# Side-chain swaps in a minibinder against YjhB

Our target is the ADP-ribose pyrophosphatase YjhB, a NUDIX family protein from Bacillales.

Target sequence: MANYIEDLRKLVGNTKVILVGCGVLVLDAEDRLLLHRRTDNGKWGIPSGFMELGEQVEQTARREVYEETGLSLGRLDFFGIYSGKEREVTLPNGHELMAVKIAFTCREYQGEPRVNDHESHEVRFFALDELPTDFNPTQLHYIEDLLSGAAPPFIK

Starting binder sequence: SLFVREARATLNAIFDEFRAHKIDPSHSEKLFGGLFDRAVAAGDEEQISLTLRILARILEKEKAEKKAKDAAENNN

Computed backbone of the complex, before any changes:
């Protein structure tokens, strides 16, 4: 179970594949957004990662947030699904994919945000109008939708 | 291109509006100017448009917050 993507790549090589990614917009009491700076690309984004076989989407979301930031999350609220051409990506190792991104919001969490695995350099809350200058532009759609005033879910 | 020229004019007009409302644009200039320039270099018109839409929403949020702050100071 824990190596689905590696096993898939052994079978298909660099062929572009579809993967399901799950992430969480964790918001604090001041509506600041939890971001981590990834080791693989050096850019800030929400905690997120790819679904493994046998997981439900909320399980993937909770696992990735914990692994990357150390936080245990309470209630997850469905935020949106993002797919299509704008979700095509070449990973730093050269593998190509299109992500179907499933996002939740969460305002209930326990623990102190910290670097908890090798995938993060730094973890911090940021105000939405004070995002870091090296914020990952492929995640700006989360910022637009958070600021839109429209009610979830977003299907894009 | 015409699209990029018009988009840059829009970007500059938004920062002018920050200044007209006495809101410091420096962080937004660094962040969104950088995002804009990278999207232009990539030829990514959707990213250019998204960057401008987000910046416009931030401007409106900042204007509303400043208006509320000014009203509170005048009443208290």
């Amino acid at each position: 179970m824990a190596n689905y993507i590696e096993d898939l790549r052994k079978l298909v090589g660099n062929t572009k594949v579809i993967l399901v990614g799950c992430g969480v917009l964790v918001l604090d009491a001041e509506d600041r957004l939890l971001l981590h700076r990834r080791t693989d690309n050096g850019k800030w984004g929400i905690p997120s990662g790819f679904m493994e076989l046998g997981e439900q989407v909320e399980q993937t979301a909770r696992r990735e947030v914990y692994e990357e930031t150390g936080l245990s999350l309470g209630r997850l609220d469905f935020f949106g699904i993002y797919s299509g051409k704008e979700r095509e990506v070449t990973l730093p190792n050269g593998h190509e994919l299109m992500a179907v991104k499933i996002a939740f919001t969460c305002r209930e969490y326990q623990g102190e945000p910290r670097v908890n695995d090798h995938e993060s350099h730094e973890v911090r809350f940021f105000a939405l109008d004070e995002l870091p200058t090296d914020f990952n532009p492929t995640q700006l759609h989360y910022i637009e939708d958070l600021l839109s005033g429209a009610a979830p879910p977003f299907i894009k | 291109s015409l699209f990029v020229r018009e988009a840059r004019a829009t970007l500059n007009a938004i920062f002018d509006e920050f200044r007209a409302h006495k809101i410091d644009p420096s962080h937004s200039e660094k962040l969104f100017g950088g995002l804009f320039d990278r999207a232009v270099a990539a030829g990514d018109e959707e990213q250019i448009s998204l960057t401008l839409r987000i910046l416009a929403r931030i401007l409106e949020k900042e204007k509303a917050e400043k208006k509320a702050k000014d009203a509170a100071e005048n009443n208290n």

Nothing here is measured; every structure and every effect on binding is a prediction.

1. We begin with Leu31Glu, in the binder's second helix, where the leucine rests against target Leu131 and Thr133. The predicted affinity falls far below that of the starting design. The mutant has no reliable bound position, probably because a charge is costly to bury where a nonpolar side chain sat.

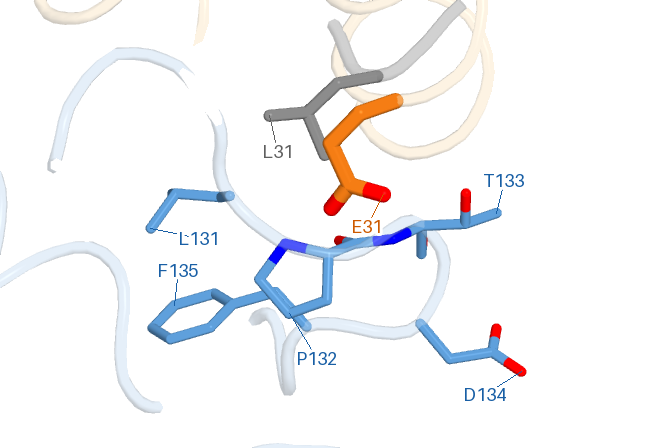
Leu31Glu near target Leu131 and Thr133, with the old side chain gray, the new one orange and target residues blue. Here and below, any dashes link polar atoms that lie close in one sampled model; the text follows the consensus of the predictions, so the two can differ.

2. Arg57Ala shortens a third-helix residue that lies against target Leu147 and Ser148. In the model, this appears to impair binding. Alanine reaches only Leu147, and likely offers too little nonpolar surface.

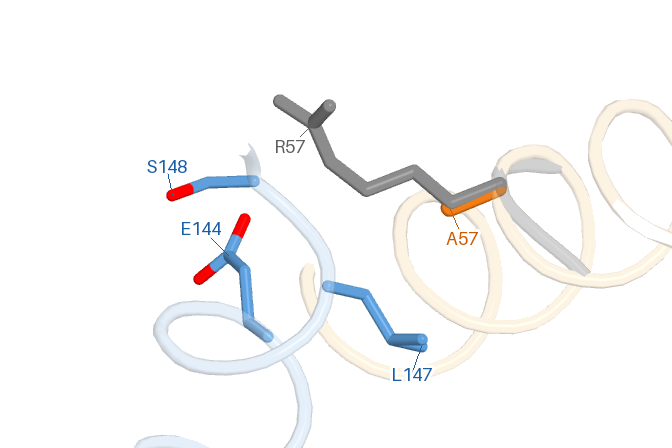
Arg57Ala beside target Glu144, Leu147 and Ser148.

3. Leu31Phe/Leu35Ser changes two second-helix leucines, the first touching target Leu131 and Thr133, the second target Pro137 and Leu140. The pair is expected to make the binder less potent. No dependable complex emerges. Phenylalanine may crowd its site, or serine may leave a hydrophobic patch uncovered, but we cannot separate the two.

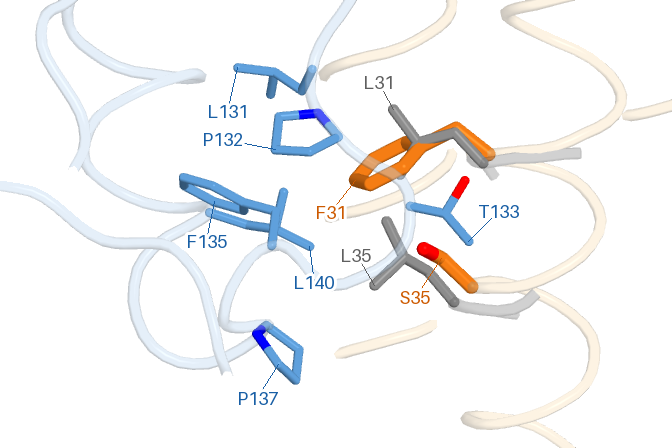
Leu31Phe/Leu35Ser with target Leu131, Thr133, Pro137 and Leu140.

4. Glu46Pro/Glu65Lys replaces two third-helix acids, each near a like charge: target Glu86 and Asp129, respectively. Predicted affinity improves, and this mutant replaces the starting design as the current lead. Pro46 only grazes Glu86, while Lys65 forms a salt bridge with Asp129. Less repulsion and a new attraction could both contribute, though neither swap is tested alone.

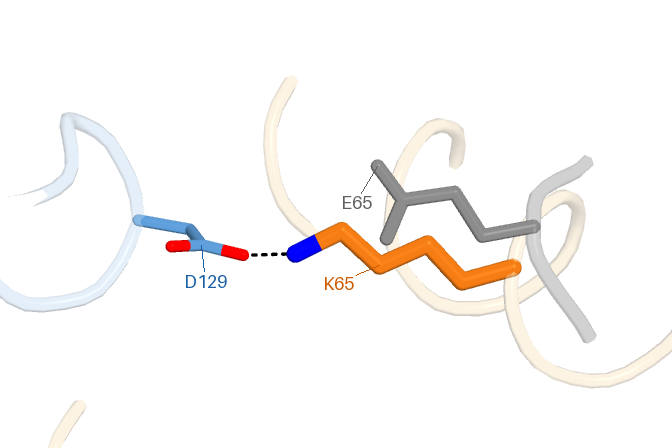
Glu65Lys beside target Asp129.

5. Leu31Trp/Leu35Met returns to the leucines that cover target Leu131, Thr133, Pro137 and Leu140. The pair appears to impair modelled binding severely, and the binder's placement becomes uncertain. Both new residues are hydrophobic, so shape probably matters here as well as greasiness.

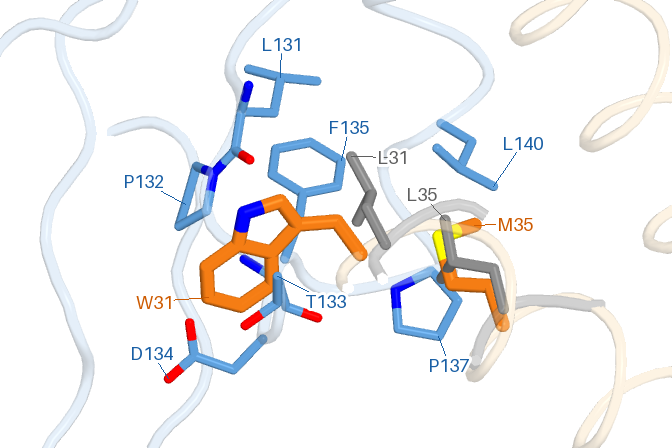
Leu31Trp/Leu35Met laid onto the earlier design's pose, with target Leu131, Thr133, Pro137 and Leu140.

6. Leu50Thr alters a third-helix residue nestled against target Leu140 and Glu144. The swap is predicted to leave the binder far less potent than the current lead. Threonine still touches Glu144 but loses Leu140, suggesting that this shorter, more polar side chain cannot cover the hydrophobic surface.

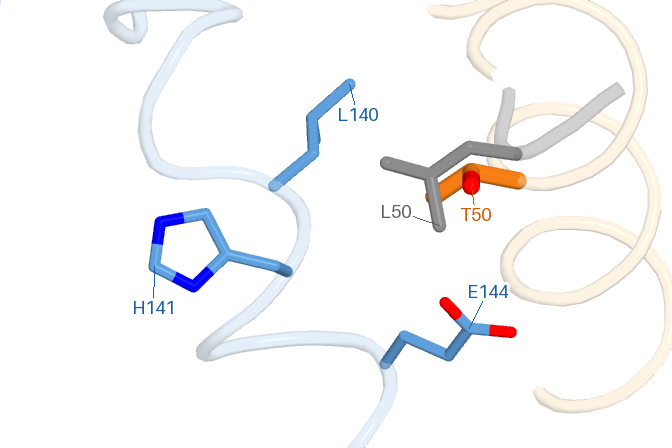
Leu50Thr with target Leu140, His141 and Glu144.

7. Now take Arg53Val, one turn along, where the arginine forms a salt bridge with target Glu144. Computed affinity drops steeply from the current lead. The mutant cannot be placed with confidence. Valine has neither arginine's charge nor its reach, so losing the bridge is the likely cause.

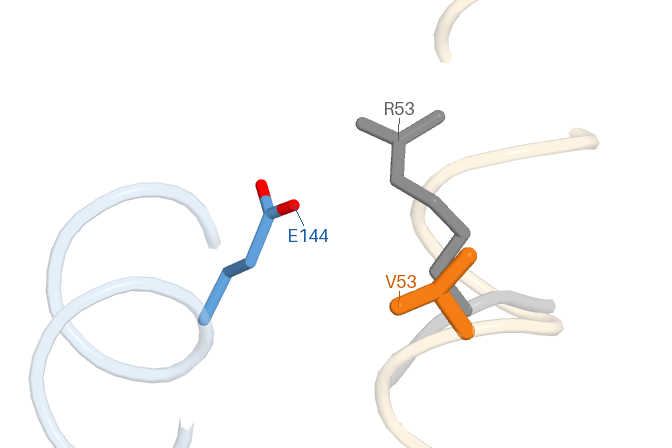
Arg53Val opposite target Glu144.

8. Leu35Lys changes only the leucine that sits on target Pro137 and Leu140. It appears to weaken predicted binding greatly, and no trustworthy arrangement is found. Those nonpolar target side chains presumably offer nothing to compensate for taking lysine's charge out of water.

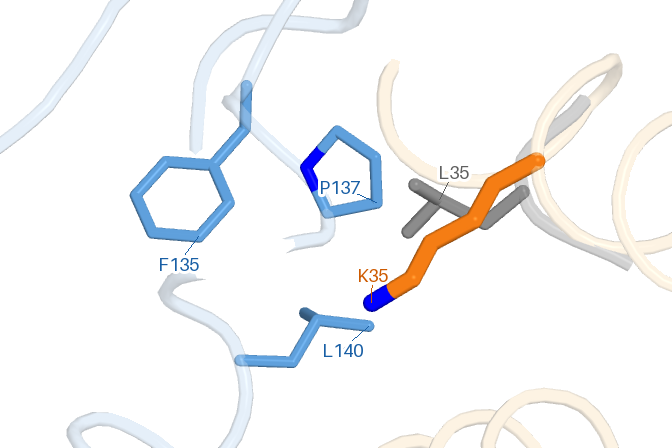
Leu35Lys laid onto the earlier design's pose, with target Phe135, Pro137 and Leu140.

9. Asp44Thr/Arg57Tyr changes a loop residue with no steady target contact in the current lead, along with the arginine touching target Leu147 and Ser148. We get a binder expected to be much less potent. Its bound position is unresolved. A rigid ring may fit poorly at 57, but the loop swap could also be responsible.

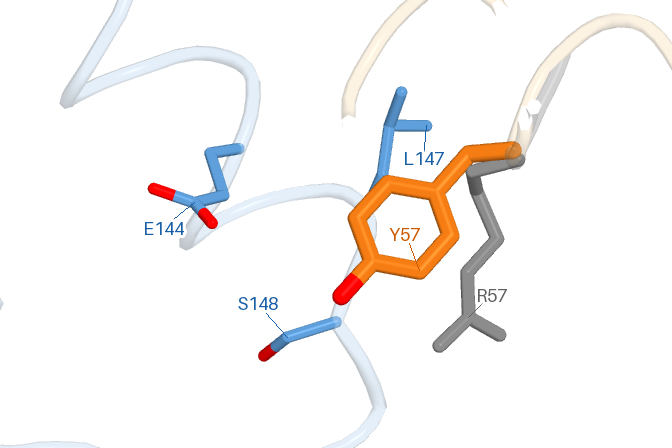
Arg57Tyr with target Glu144, Leu147 and Ser148.

10. Ile54Lys/Arg57Trp replaces that same arginine and a third-helix isoleucine seated among target Leu140, Ile143 and Glu144. The affinity prediction shows a large decline, with no convincing complex. A buried lysine charge, an oversized tryptophan, or both could account for it.

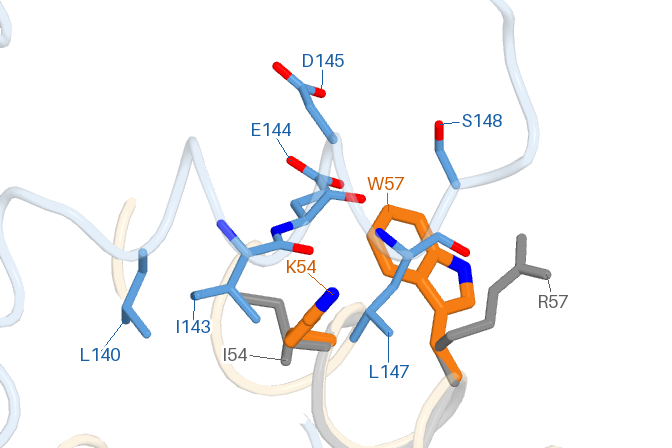
Ile54Lys/Arg57Trp laid onto the earlier design's pose, with target Leu140, Ile143, Glu144 and Leu147.

11. His27Arg takes us to the second helix, where histidine leans on target Glu130 and hydrogen-bonds to the backbone of target Leu131. The swap appears to damage modelled binding badly. Arginine keeps the Glu130 contact but loses the hydrogen bond. Elsewhere, binder Leu50 loses target Leu140, and binder Ile54 loses target Ile143, so the histidine may help seat the whole binder.

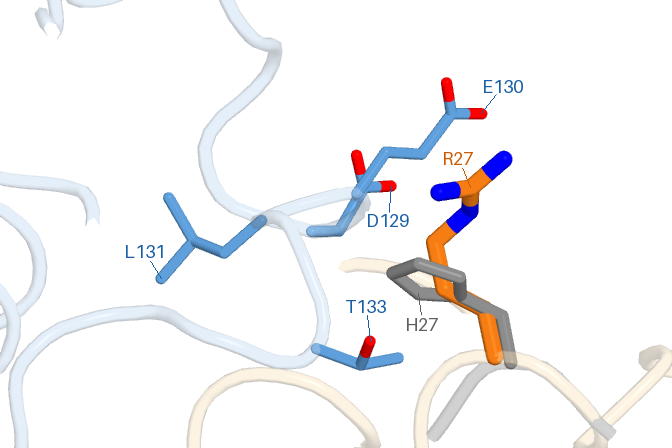
His27Arg with target Asp129, Glu130, Leu131 and Thr133.

12. Arg57Leu revisits the arginine beside target Leu147 and Ser148. It is predicted to make the binder more potent, and joins the current lead. Leucine contacts target Glu144 and Leu147, giving up Ser148. A medium-sized aliphatic side chain plausibly suits this spot, offering more surface than alanine without the bulk of a ring.

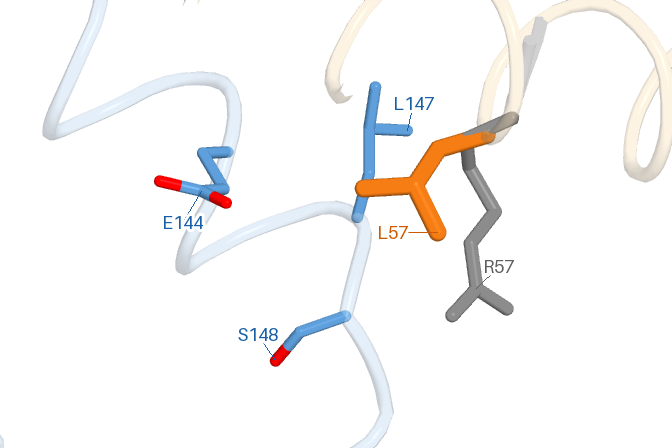
Arg57Leu with target Glu144, Leu147 and Ser148.

13. Leu50Asn/Glu62Asn changes the leucine on target Leu140 and Glu144, plus a third-helix glutamate pressed against the like-charged target Asp129. Predicted affinity declines sharply. Asn50 merely brushes target Glu86, and Asn62 hardly reaches Asp129. Binder Arg53 gains packing against Glu144, but binder Gln47 loses its hydrogen bond to the target's Pro137 backbone, and binder Ile54 loses target Ile143. Given Leu50Thr, we may suspect position 50, although this mutant isolates neither swap.

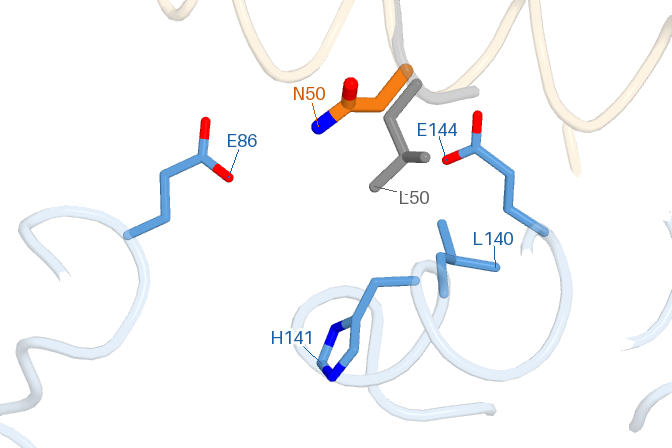
Leu50Asn with target Glu86, Leu140, His141 and Glu144.

14. Ile54Phe puts a ring where isoleucine meets target Leu140, Ile143 and Glu144. Computed binding appears to suffer heavily, and the model offers no reliable placement. Since the side chain remains hydrophobic, a lack of room is the likely explanation.

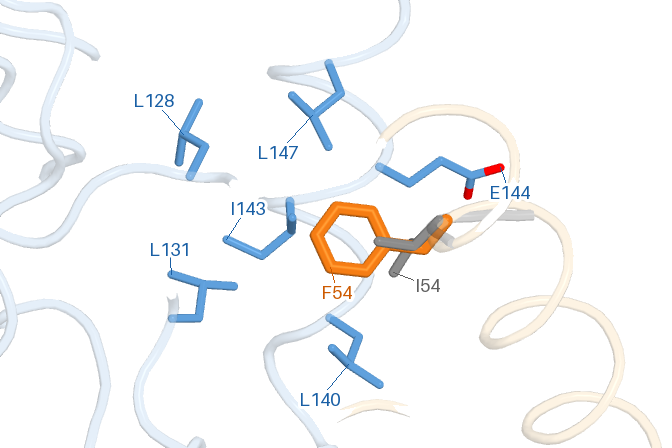
Ile54Phe laid onto the earlier design's pose, with target Leu131, Leu140, Ile143 and Glu144.

15. Glu62Gln changes just the glutamate lying against target Asp129. The binder is expected to become more potent, so we carry this swap forward. Glutamine stays in contact and hydrogen-bonds to both the backbone and the side chain of Asp129, while binder Lys61 gains packing there. The amide probably helps by removing repulsion and supplying a hydrogen-bond donor at the same reach.

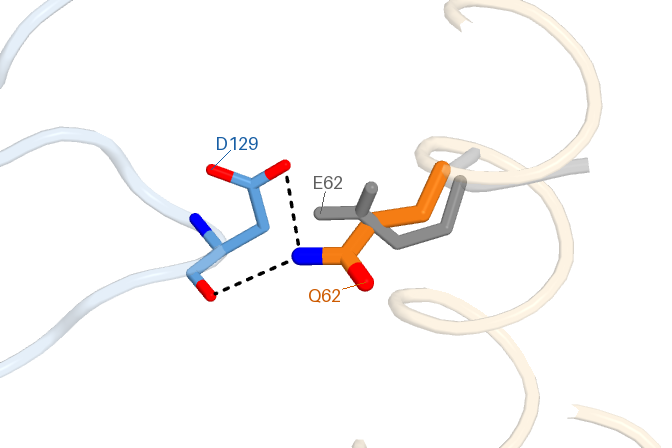
Glu62Gln beside target Asp129.

16. Ile54Arg again replaces the isoleucine among target Leu140, Ile143 and Glu144. Predicted affinity lands far below the current lead, with no well-defined complex. Even with Glu144 nearby, a long, charged side chain seems ill suited to this largely nonpolar site.

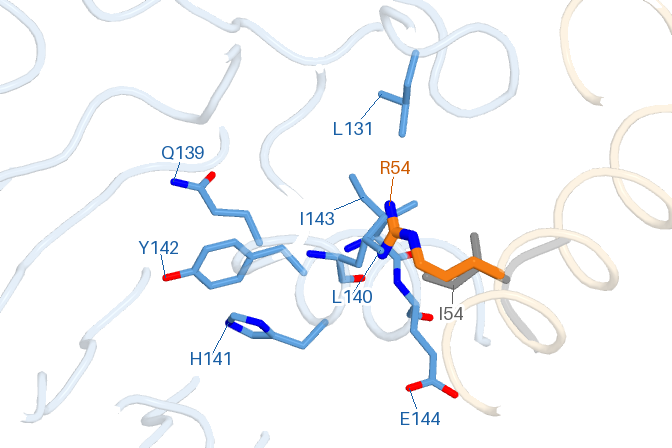
Ile54Arg laid onto the earlier design's pose, with target Leu140, Ile143 and Glu144.

17. Ile54Val trims one carbon from the same residue, facing target Leu140, Ile143 and Glu144. It appears to improve predicted binding, and the mutant becomes the current lead. Valine keeps those contacts, and binder Leu50 now also touches target His141. The smaller branched side chain may let the helix settle more snugly.

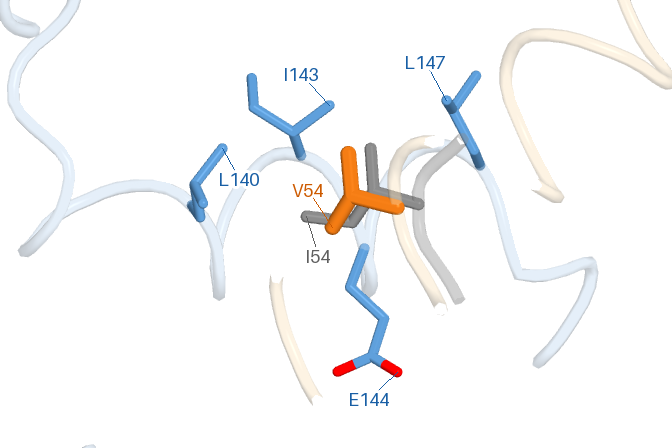
Ile54Val with target Leu140, Ile143, Glu144 and Leu147.

The best design overall therefore carries Glu46Pro/Ile54Val/Arg57Leu/Glu62Gln/Glu65Lys. It is predicted to bind far better than the start, and its interface is modelled with confidence.

Final binder sequence: SLFVREARATLNAIFDEFRAHKIDPSHSEKLFGGLFDRAVAAGDEPQISLTLRVLALILEKQKAKKKAKDAAENNN

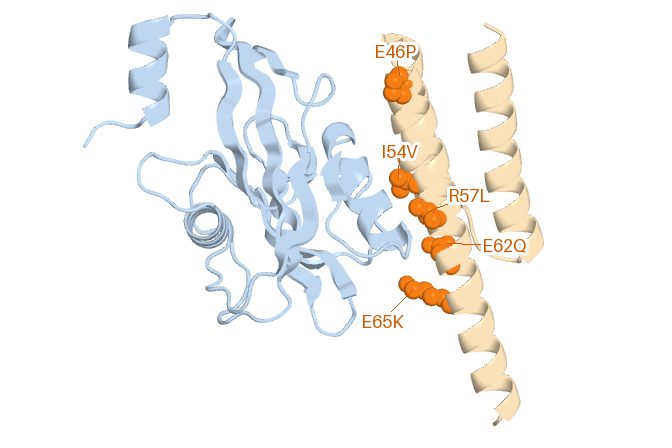
The whole final complex, with the target pale blue, the binder pale orange and side chains that differ from the start as orange spheres.

So what does this target want? The predictions favor a closely fitted aliphatic core. Binder Leu31 and Leu35 cover target Leu131, Thr133, Pro137 and Leu140, while binder Leu50, Val54 and Leu57 follow the target helix from Leu140 to Leu147. Size matters: valine is preferred at 54, and leucine at 57.

Around that core, they favor specific polar partners: binder His27 bonding to the backbone of target Leu131, and binder Arg53 pairing with target Glu144. Binder Gln47 also bonds to the backbone of target Pro137, though it is never varied. Near target Asp129, they favor a neutral hydrogen-bond donor, glutamine, at binder position 62. Lysine at 65 and proline at 46 are supported only as a pair.

They argue against charges at binder positions 31, 35 and 54, short polar residues at 50, alanine at 57, and giving up the polar bonds at 27 or 53. An aromatic ring is disfavored at 54, and possibly at 31 and 57, where rings appear only alongside other swaps.